Minibinder design against a cupin domain-containing protein from Sphingomonadales

The binder covered a surface of this cupin domain-containing protein made largely of loops: a long stretch near the N-terminus that ran into a short helix, together with neighbouring strand and loop residues. Acidic side chains lay among small hydrophobic ones and exposed backbone. All structures and binding outcomes described here came from computational prediction, and none was measured.

Target sequence: MTIVCFGSLDPAGVDAGPASDRIVSGDPRATLWVYHESEDGRFSAGVWQCTPGRWRIACEEQEYCHILSGSGAVISSDGRRFSITAGDQFVVPSGFVGEWEVVETMKKNWVVMLP

Starting binder, 75 residues: RNYVKFTDRLGNDGKSMTARIEAGDKALVVKVYLDKDGEPRVRPIPQGQKVEDAEEIIARFRDELVDYLRRLLNQ

Predicted starting complex, target first:
Amino acid sequence: MTIVCFGSLDPAGVDAGPASDRIVSGDPRATLWVYHESEDGRFSAGVWQCTPGRWRIACEEQEYCHILSGSGAVISSDGRRFSITAGDQFVVPSGFVGEWEVVETMKKNWVVMLP
Amino acid sequence: RNYVKFTDRLGNDGKSMTARIEAGDKALVVKVYLDKDGEPRVRPIPQGQKVEDAEEIIARFRDELVDYLRRLLNQ
């Protein structure tokens, strides 16, 4: 058994752009690289990149995010805007409903856990 | 729109792949893999976009997904 290092052998990227019924504005196009997933699928980690746009989110999972580059926001359902940019680290808790906005093409490391 | 976009290679575990399902105006990203007993499985990858009928959508595309995984595994 060994550790999983990001960046040493990239997995295939998959188109992970938001579904068309979720898009609020722009033409966000996302790629997802899944570096690790636990056998039961409850824990996973990887990289994500997305071009500018804004879309609705409704999260079953908890997600730790570390923004590597770019800028944008997470917007809560009551309209509160949480600006995010390179270097920021945060958690989107399970049950969060709101929107994600990318202003400048954003790349992040992510970790998710299903309840 | 009703189709699957496949990745062009197995994941780093050599046993699975990811794919995107387009079903009307909904979309899912899924992992397609063989479990420890060799049975094919399809599981959504969480992306902050809960899809209420995900199991029904997966069932519609399951055979195509599994067939593609088996072809990659035989390369």
């Amino acid at each position: 058994m060994t550790i999983v290092c990001f960046g040493s052998l990239d997995p295939a990227g998959v188109d992970a752009g938001p579904a068309s019924d979720r898009i609020v504005s722009g033409d966000p196009r996302a790629t997802l690289w899944v570096y690790h997933e636990s056998e039961d699928g409850r824990f996973s980690a990887g990289v994500w990149q997305c071009t500018p746009g804004r879309w609705r989110i409704a999260c079953e999972e908890q997600e730790y995010c570390h923004i590597l580059s770019g800028s944008g926001a997470v917007i809560s359902s009551d309209g509160r805007r949480f600006s995010i940019t390179a270097g920021d680290q945060f958690v989107v808790p399970s049950g969060f409903v709101g929107e994600w906005e990318v202003v400048e093409t954003m790349k992040k490391n992510w970790v998710v856990m299903l309840p | 729109r009703n189709y699957v976009k496949f990745t062009d290679r197995l994941g780093n575990d050599g046993k699975s792949m990811t794919a995107r399902i387009e079903a009307g105006d909904k979309a899912l990203v899924v992992k397609v893999y063989l479990d420890k007993d060799g049975e094919p499985r399809v599981r959504p990858i969480p992306q902050g976009q809960k899809v209420e009928d995900a199991e029904e959508i997966i069932a519609r595309f399951r055979d195509e997904l599994v067939d593609y995984l088996r072809r990659l595994l035989n390369q």

At the start, binder T7, R9, N12, T18, R20, A27 and V29 followed the target's long loop from L9 to A19, and binder D25 met the helix. Binder K31 and R43 formed salt bridges with target E37, while the binder loop from P46 to K50 reached target A58, E60 and E61. Each candidate was made from the best design so far and compared with it, and its mutations were carried forward only if it ranked higher.

1. R20K+Q49W ranked far lower than the starting design. Binder K20 kept the salt bridge with target D15 and the hydrogen bond to the G17 backbone, but lost arginine's bond to the D15 backbone. Binder W49 lay against target P18, R22 and W55, giving up glutamine's bond to the A19 backbone. Lost backbone bonding was a plausible cause, though neither mutation was tested alone.

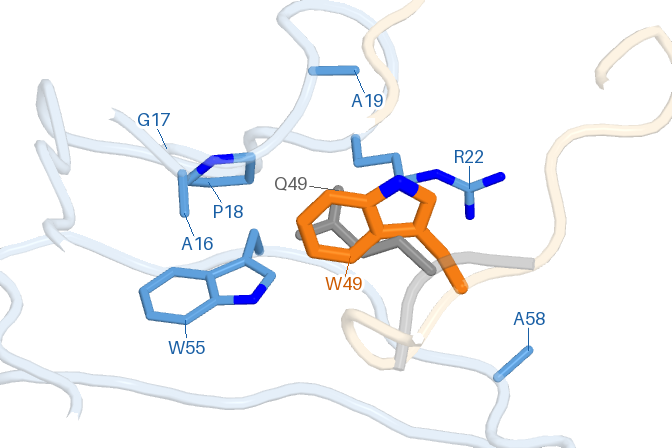
Q49W near target P18, A19, R22 and W55, with the old side chain gray, the new one orange and target residues blue. Only one of the repeated predictions is pictured each time, with dashes for its possible hydrogen bonds; the description keeps to bonds found in a majority of the models.

2. D8T+D25E reduced predicted binding. Binder E25 preserved the main-chain bonds to target S20 and D21 and no longer held its negative charge close to D21. However, binder T8 made no lasting contact, its neighbour T7 left target A12 and V14, and binder K5 lost its salt bridge with target D15. These losses may have outweighed any relief of repulsion.

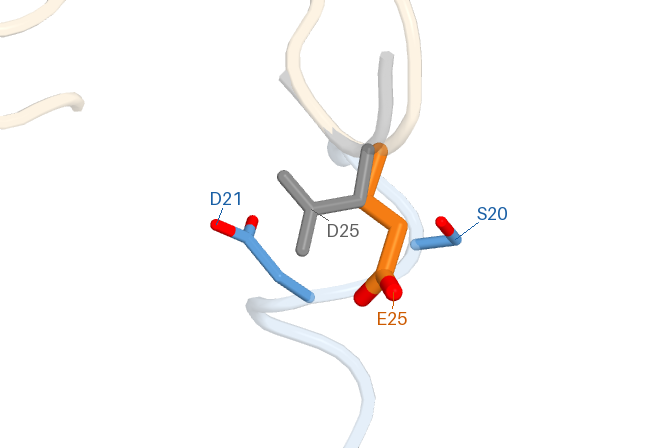
D25E beside target S20 and D21.

3. R9L+A19W was far inferior by the score. Binder R9 had donated hydrogen bonds to the backbone of target D10 and P11. Leucine's side chain cannot do that, and it only grazed target A12. Binder W19 found no stable partner, and T7 again lost its packing, so the added hydrophobic bulk seemed to offer the interface little.

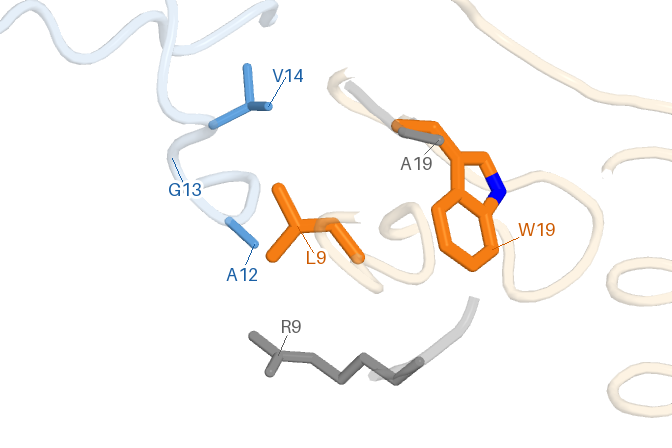
R9L+A19W near target A12, G13 and V14, with the old binder laid onto the new pose.

4. With R9Y+R20Y, predicted binding was greatly reduced. Binder Y9 merely brushed target G13 and W33, while Y20 rested on target D15, A16 and G17. The arginines' bonds to the target backbone were gone, as was the salt bridge from position 20 to target D15. Neutral rings appeared to be poor substitutes for flexible, positive donors along this acidic loop.

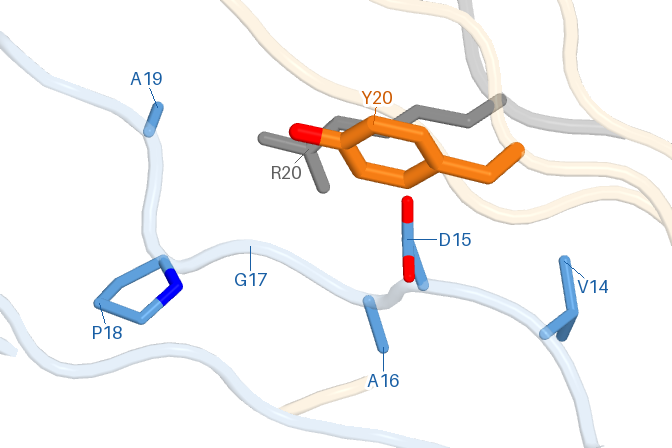
R20Y against the target loop from V14 to A19.

5. F6P+D25K ranked higher and became the best design so far. Binder K25 kept the main-chain bonds to target S20 and D21 while removing a negative charge next to D21. It formed no salt bridge, so reduced repulsion was one possible explanation. Binder position 6 had no persistent target contact before or after, but proline could have contributed by shaping the chain.

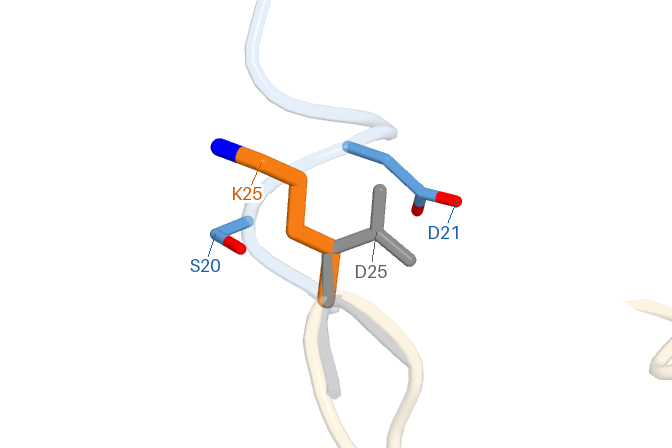
D25K beside target S20 and D21.

6. N12R+V29P was inferior by the score. Binder R12 traded packing on target P11 for glancing contacts around L9 and Y35. Binder V29 had sat against target V14 and A16, whereas P29 hardly reached the surface. Proline lacks a backbone NH and may also have disturbed the binder's third strand.

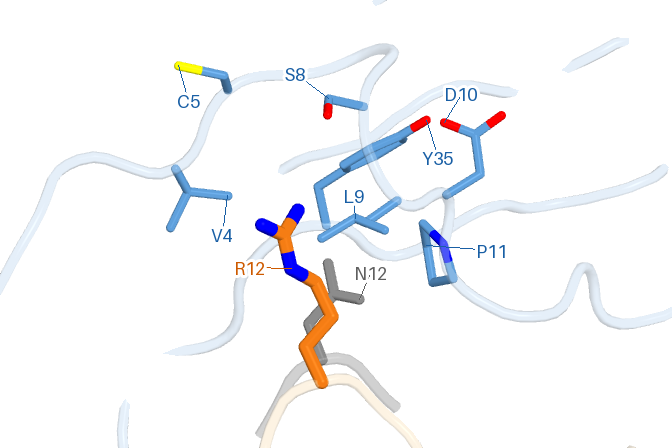
N12R with target V4, C5, S8, L9, P11 and Y35.

7. N12P+V51L improved predicted binding, and both mutations were kept. In its binder loop, P12 packed against target L9 and Y35 as well as P11, suggesting that a compact nonpolar ring suited this patch. Binder R9 also gained a salt bridge with target D10. Binder L51, like the valine before it, had no regular target contact, so any contribution from it was probably indirect.

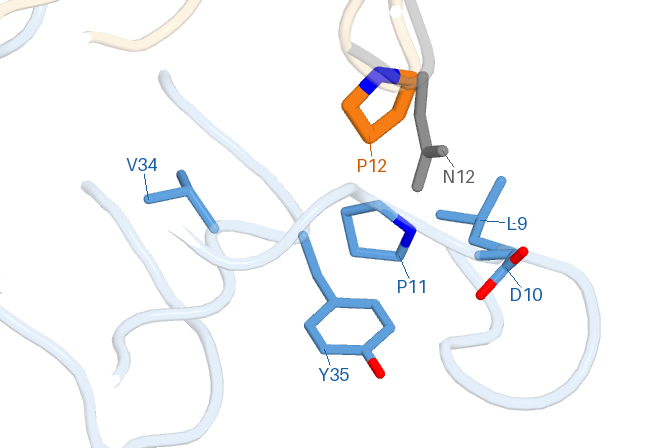
N12P among target L9, D10, P11, V34 and Y35.

8. R9F+A27D ranked far lower. Binder F9 still touched target A12, but lost the salt bridge with D10 and the bonds to the D10 and P11 backbone. On the binder's third strand, D27 gained a bond to the backbone of target A19, while nearby binder K25 lost its bonds to target S20. The result fitted a need for a positive donor at position 9, although a new acid facing this acidic target could also have hurt.

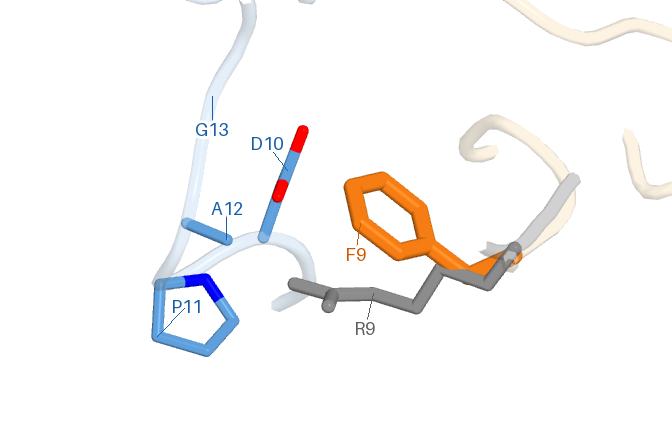
R9F beside target D10, P11, A12 and G13.

9. Predicted binding was reduced by P12V+A19L. Binder V12 held on to target L9 and P11 but not Y35, and binder L19, like alanine, only skimmed target V14. Elsewhere, binder T7 lost its packing and E22 came close to the like-charged target D15. Either shift, or the loss of proline's rigidity, might have mattered.

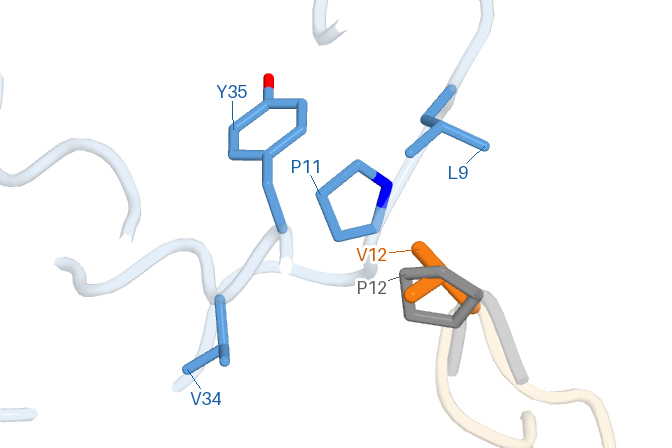
P12V with target L9, P11, V34 and Y35.

10. R9K+G11A+T18L was superior by the score, and all three mutations were carried forward. Binder K9 retained the salt bridge and backbone bond with target D10, though not the bond to P11. On the second strand, binder L18 reached target V34 in addition to V14, plausibly burying more hydrophobic surface than threonine had. Binder A11 stayed clear of the target. The share due to each mutation could not be separated.

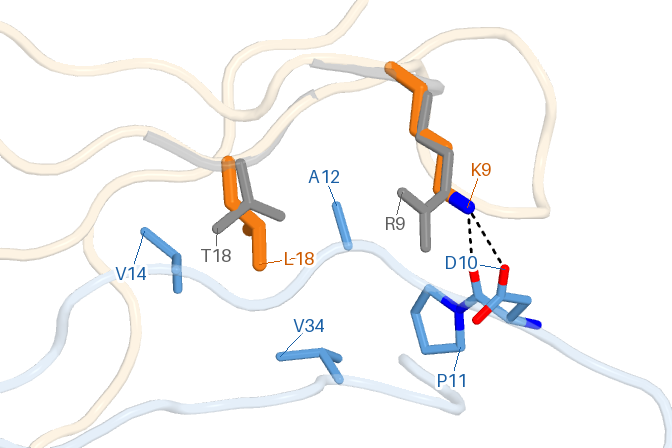
R9K+T18L with target D10, P11, A12, V14 and V34.

11. A27L+P46I+Q49R sharply reduced predicted binding. Binder L27 gained no partner beyond target A19, and I46 lost proline's contact with target V112. Binder R49 gave up both packing on target R22 and a main-chain bond to A58. Binder K25 and G48 lost main-chain bonds too, suggesting that the larger side chains had unsettled both loops.

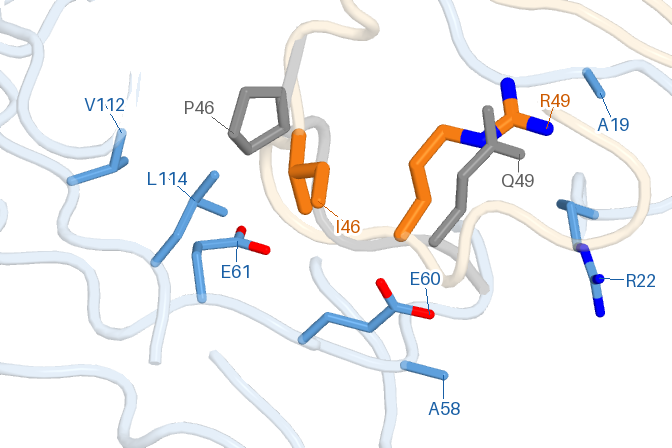
P46I+Q49R with target R22, A58, E60, E61, V112 and L114.

12. Q47M+K50R left predicted binding essentially unchanged and was not kept. Binder M47 settled against target A16, which glutamine had only brushed. Binder R50 gained a backbone bond to target R22, but lost the main-chain bond to A58 and the packing on E60. The gains and losses may have cancelled.

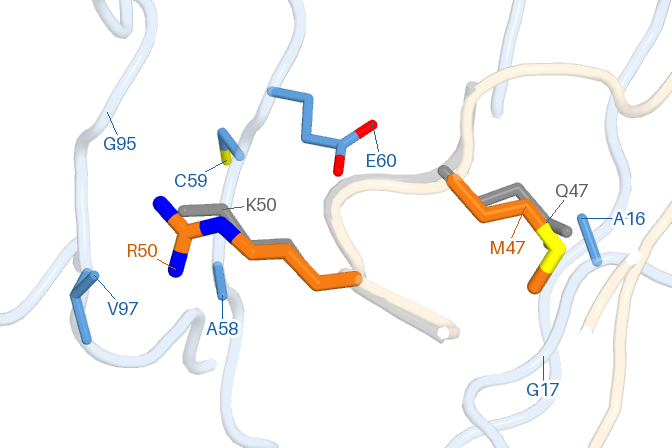
Q47M+K50R near target A16, G17, A58 and E60.

13. K9R+L18N+P46L ranked lower. Binder R9 made the same contacts as lysine, which pointed toward the other two mutations. Binder N18 left target V14 and hydrogen-bonded to E37, while binder K31 and R43 both lost their salt bridges with that glutamate. Binder L46, like isoleucine earlier, missed target V112. A new salt bridge from binder K26 to target D21 apparently did not compensate.

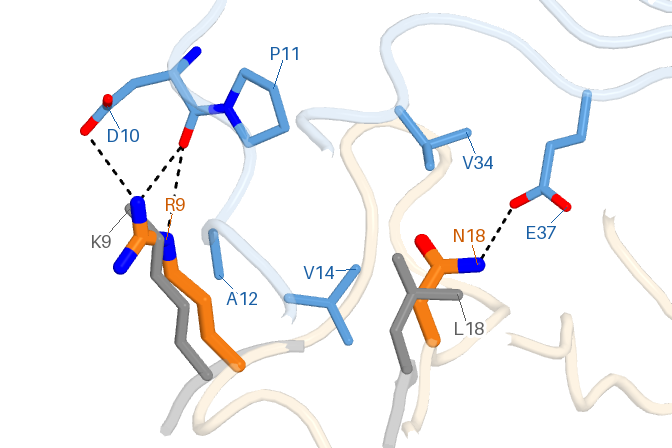
K9R+L18N with target D10, A12, V14, V34 and E37.

14. L18V+R43Y+Q49Y proved inferior by the score. Binder V18 still contacted target V14 and V34, but Y43, on the fourth strand, exchanged the salt bridge with target E37 for packing on D40 and G41. Binder Y49 hydrogen-bonded to target R22 and lay against I57 and A58, without glutamine's main-chain bond to A58. Binder K25 also lost its bonds to the target helix. The new contacts were probably worth less than those they displaced.

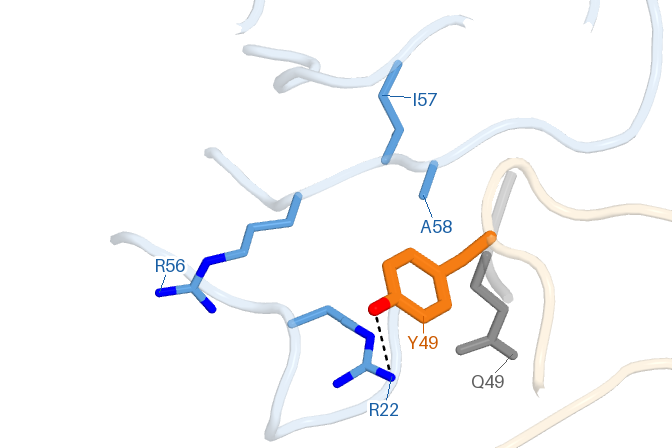
Q49Y among target R22, R56, I57 and A58.

15. P12A+Q47R ranked lower. Alanine at binder position 12 no longer packed against target L9 and P11, presumably because it was too small. Binder R47 reached target L32 but brought its positive charge near target K108. Both lost packing and repulsion were reasonable explanations.

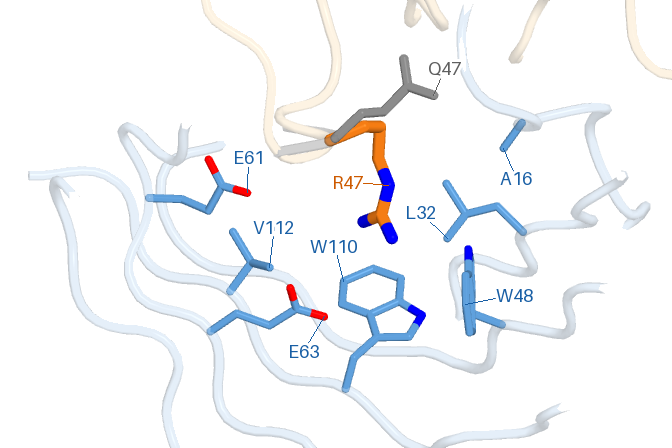
Q47R near target A16, L32, W48, E61 and W110.

16. For K15R+K26W+I45A, predicted binding was much reduced. Binder position 15 remained away from the target, W26 only grazed target A19, and A45 lost isoleucine's faint contacts with target L32 and E37. These direct changes did not explain so large a drop. Indirect effects may have, since binder K25 lost its bonds to target S20 and D21, and binder E22 approached target D15.

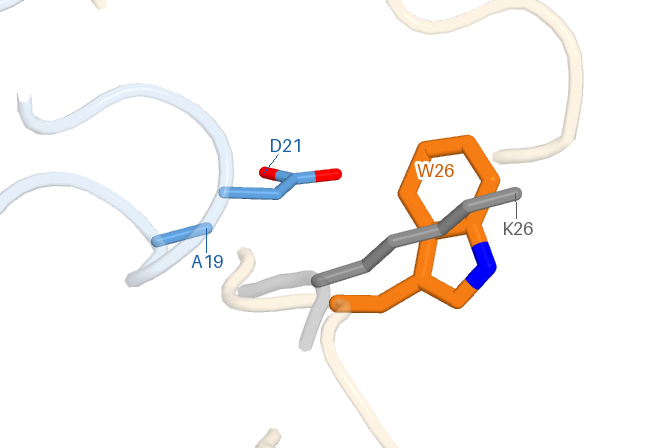
K26W near target A19 and D21.

The best design overall was candidate 10, which ranked far higher than the start and had a confidently predicted interface. It carried F6P+R9K+G11A+N12P+T18L+D25K+V51L, accumulated through candidates 5, 7 and 10.

Final binder: RNYVKPTDKLAPDGKSMLARIEAGKKALVVKVYLDKDGEPRVRPIPQGQKLEDAEEIIARFRDELVDYLRRLLNQ

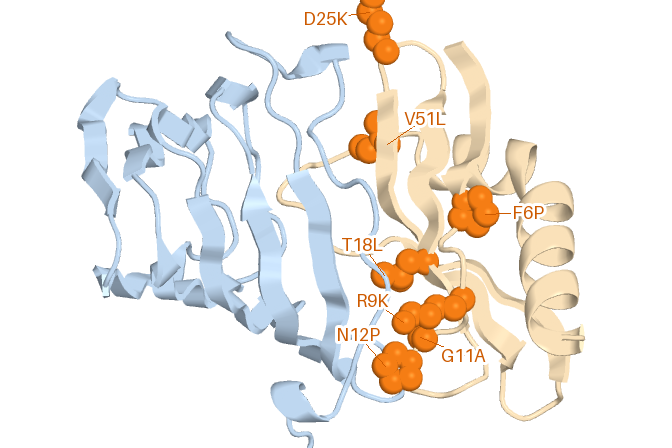
The final complex, with the target pale blue, the binder pale orange and side chains that differ from the start as orange spheres.

Because every candidate combined mutations, the preferences at single positions remained inferences. The predictions favored positive, hydrogen-bonding side chains opposite the target's acids: lysine or arginine at binder position 9 for target D10, arginine at 20 for target D15 and the nearby backbone, and binder K31 and R43 for target E37. Between these, they favored moderate nonpolar side chains, with binder P12 on target L9 and P11, binder L18 on target V14 and V34, and binder V29 on target V14 and A16. Binder T7 added packing on target A12 and V14, which several lower-ranked candidates lost.

The rest of the modelled interface relied heavily on main-chain bonds, from binder K25 to target S20 and D21 and from binder G48, Q49 and K50 to target A58. Here the predictions favored lysine over an acid at binder position 25, along with keeping the compact A27 and P46. They went against designs with uncharged residues at binder position 9, replacements for R20 or R43, a polar residue at 18, proline at 29, or added bulk at 26, 27, 46 or 49, where larger side chains often came with lost backbone bonds or packing.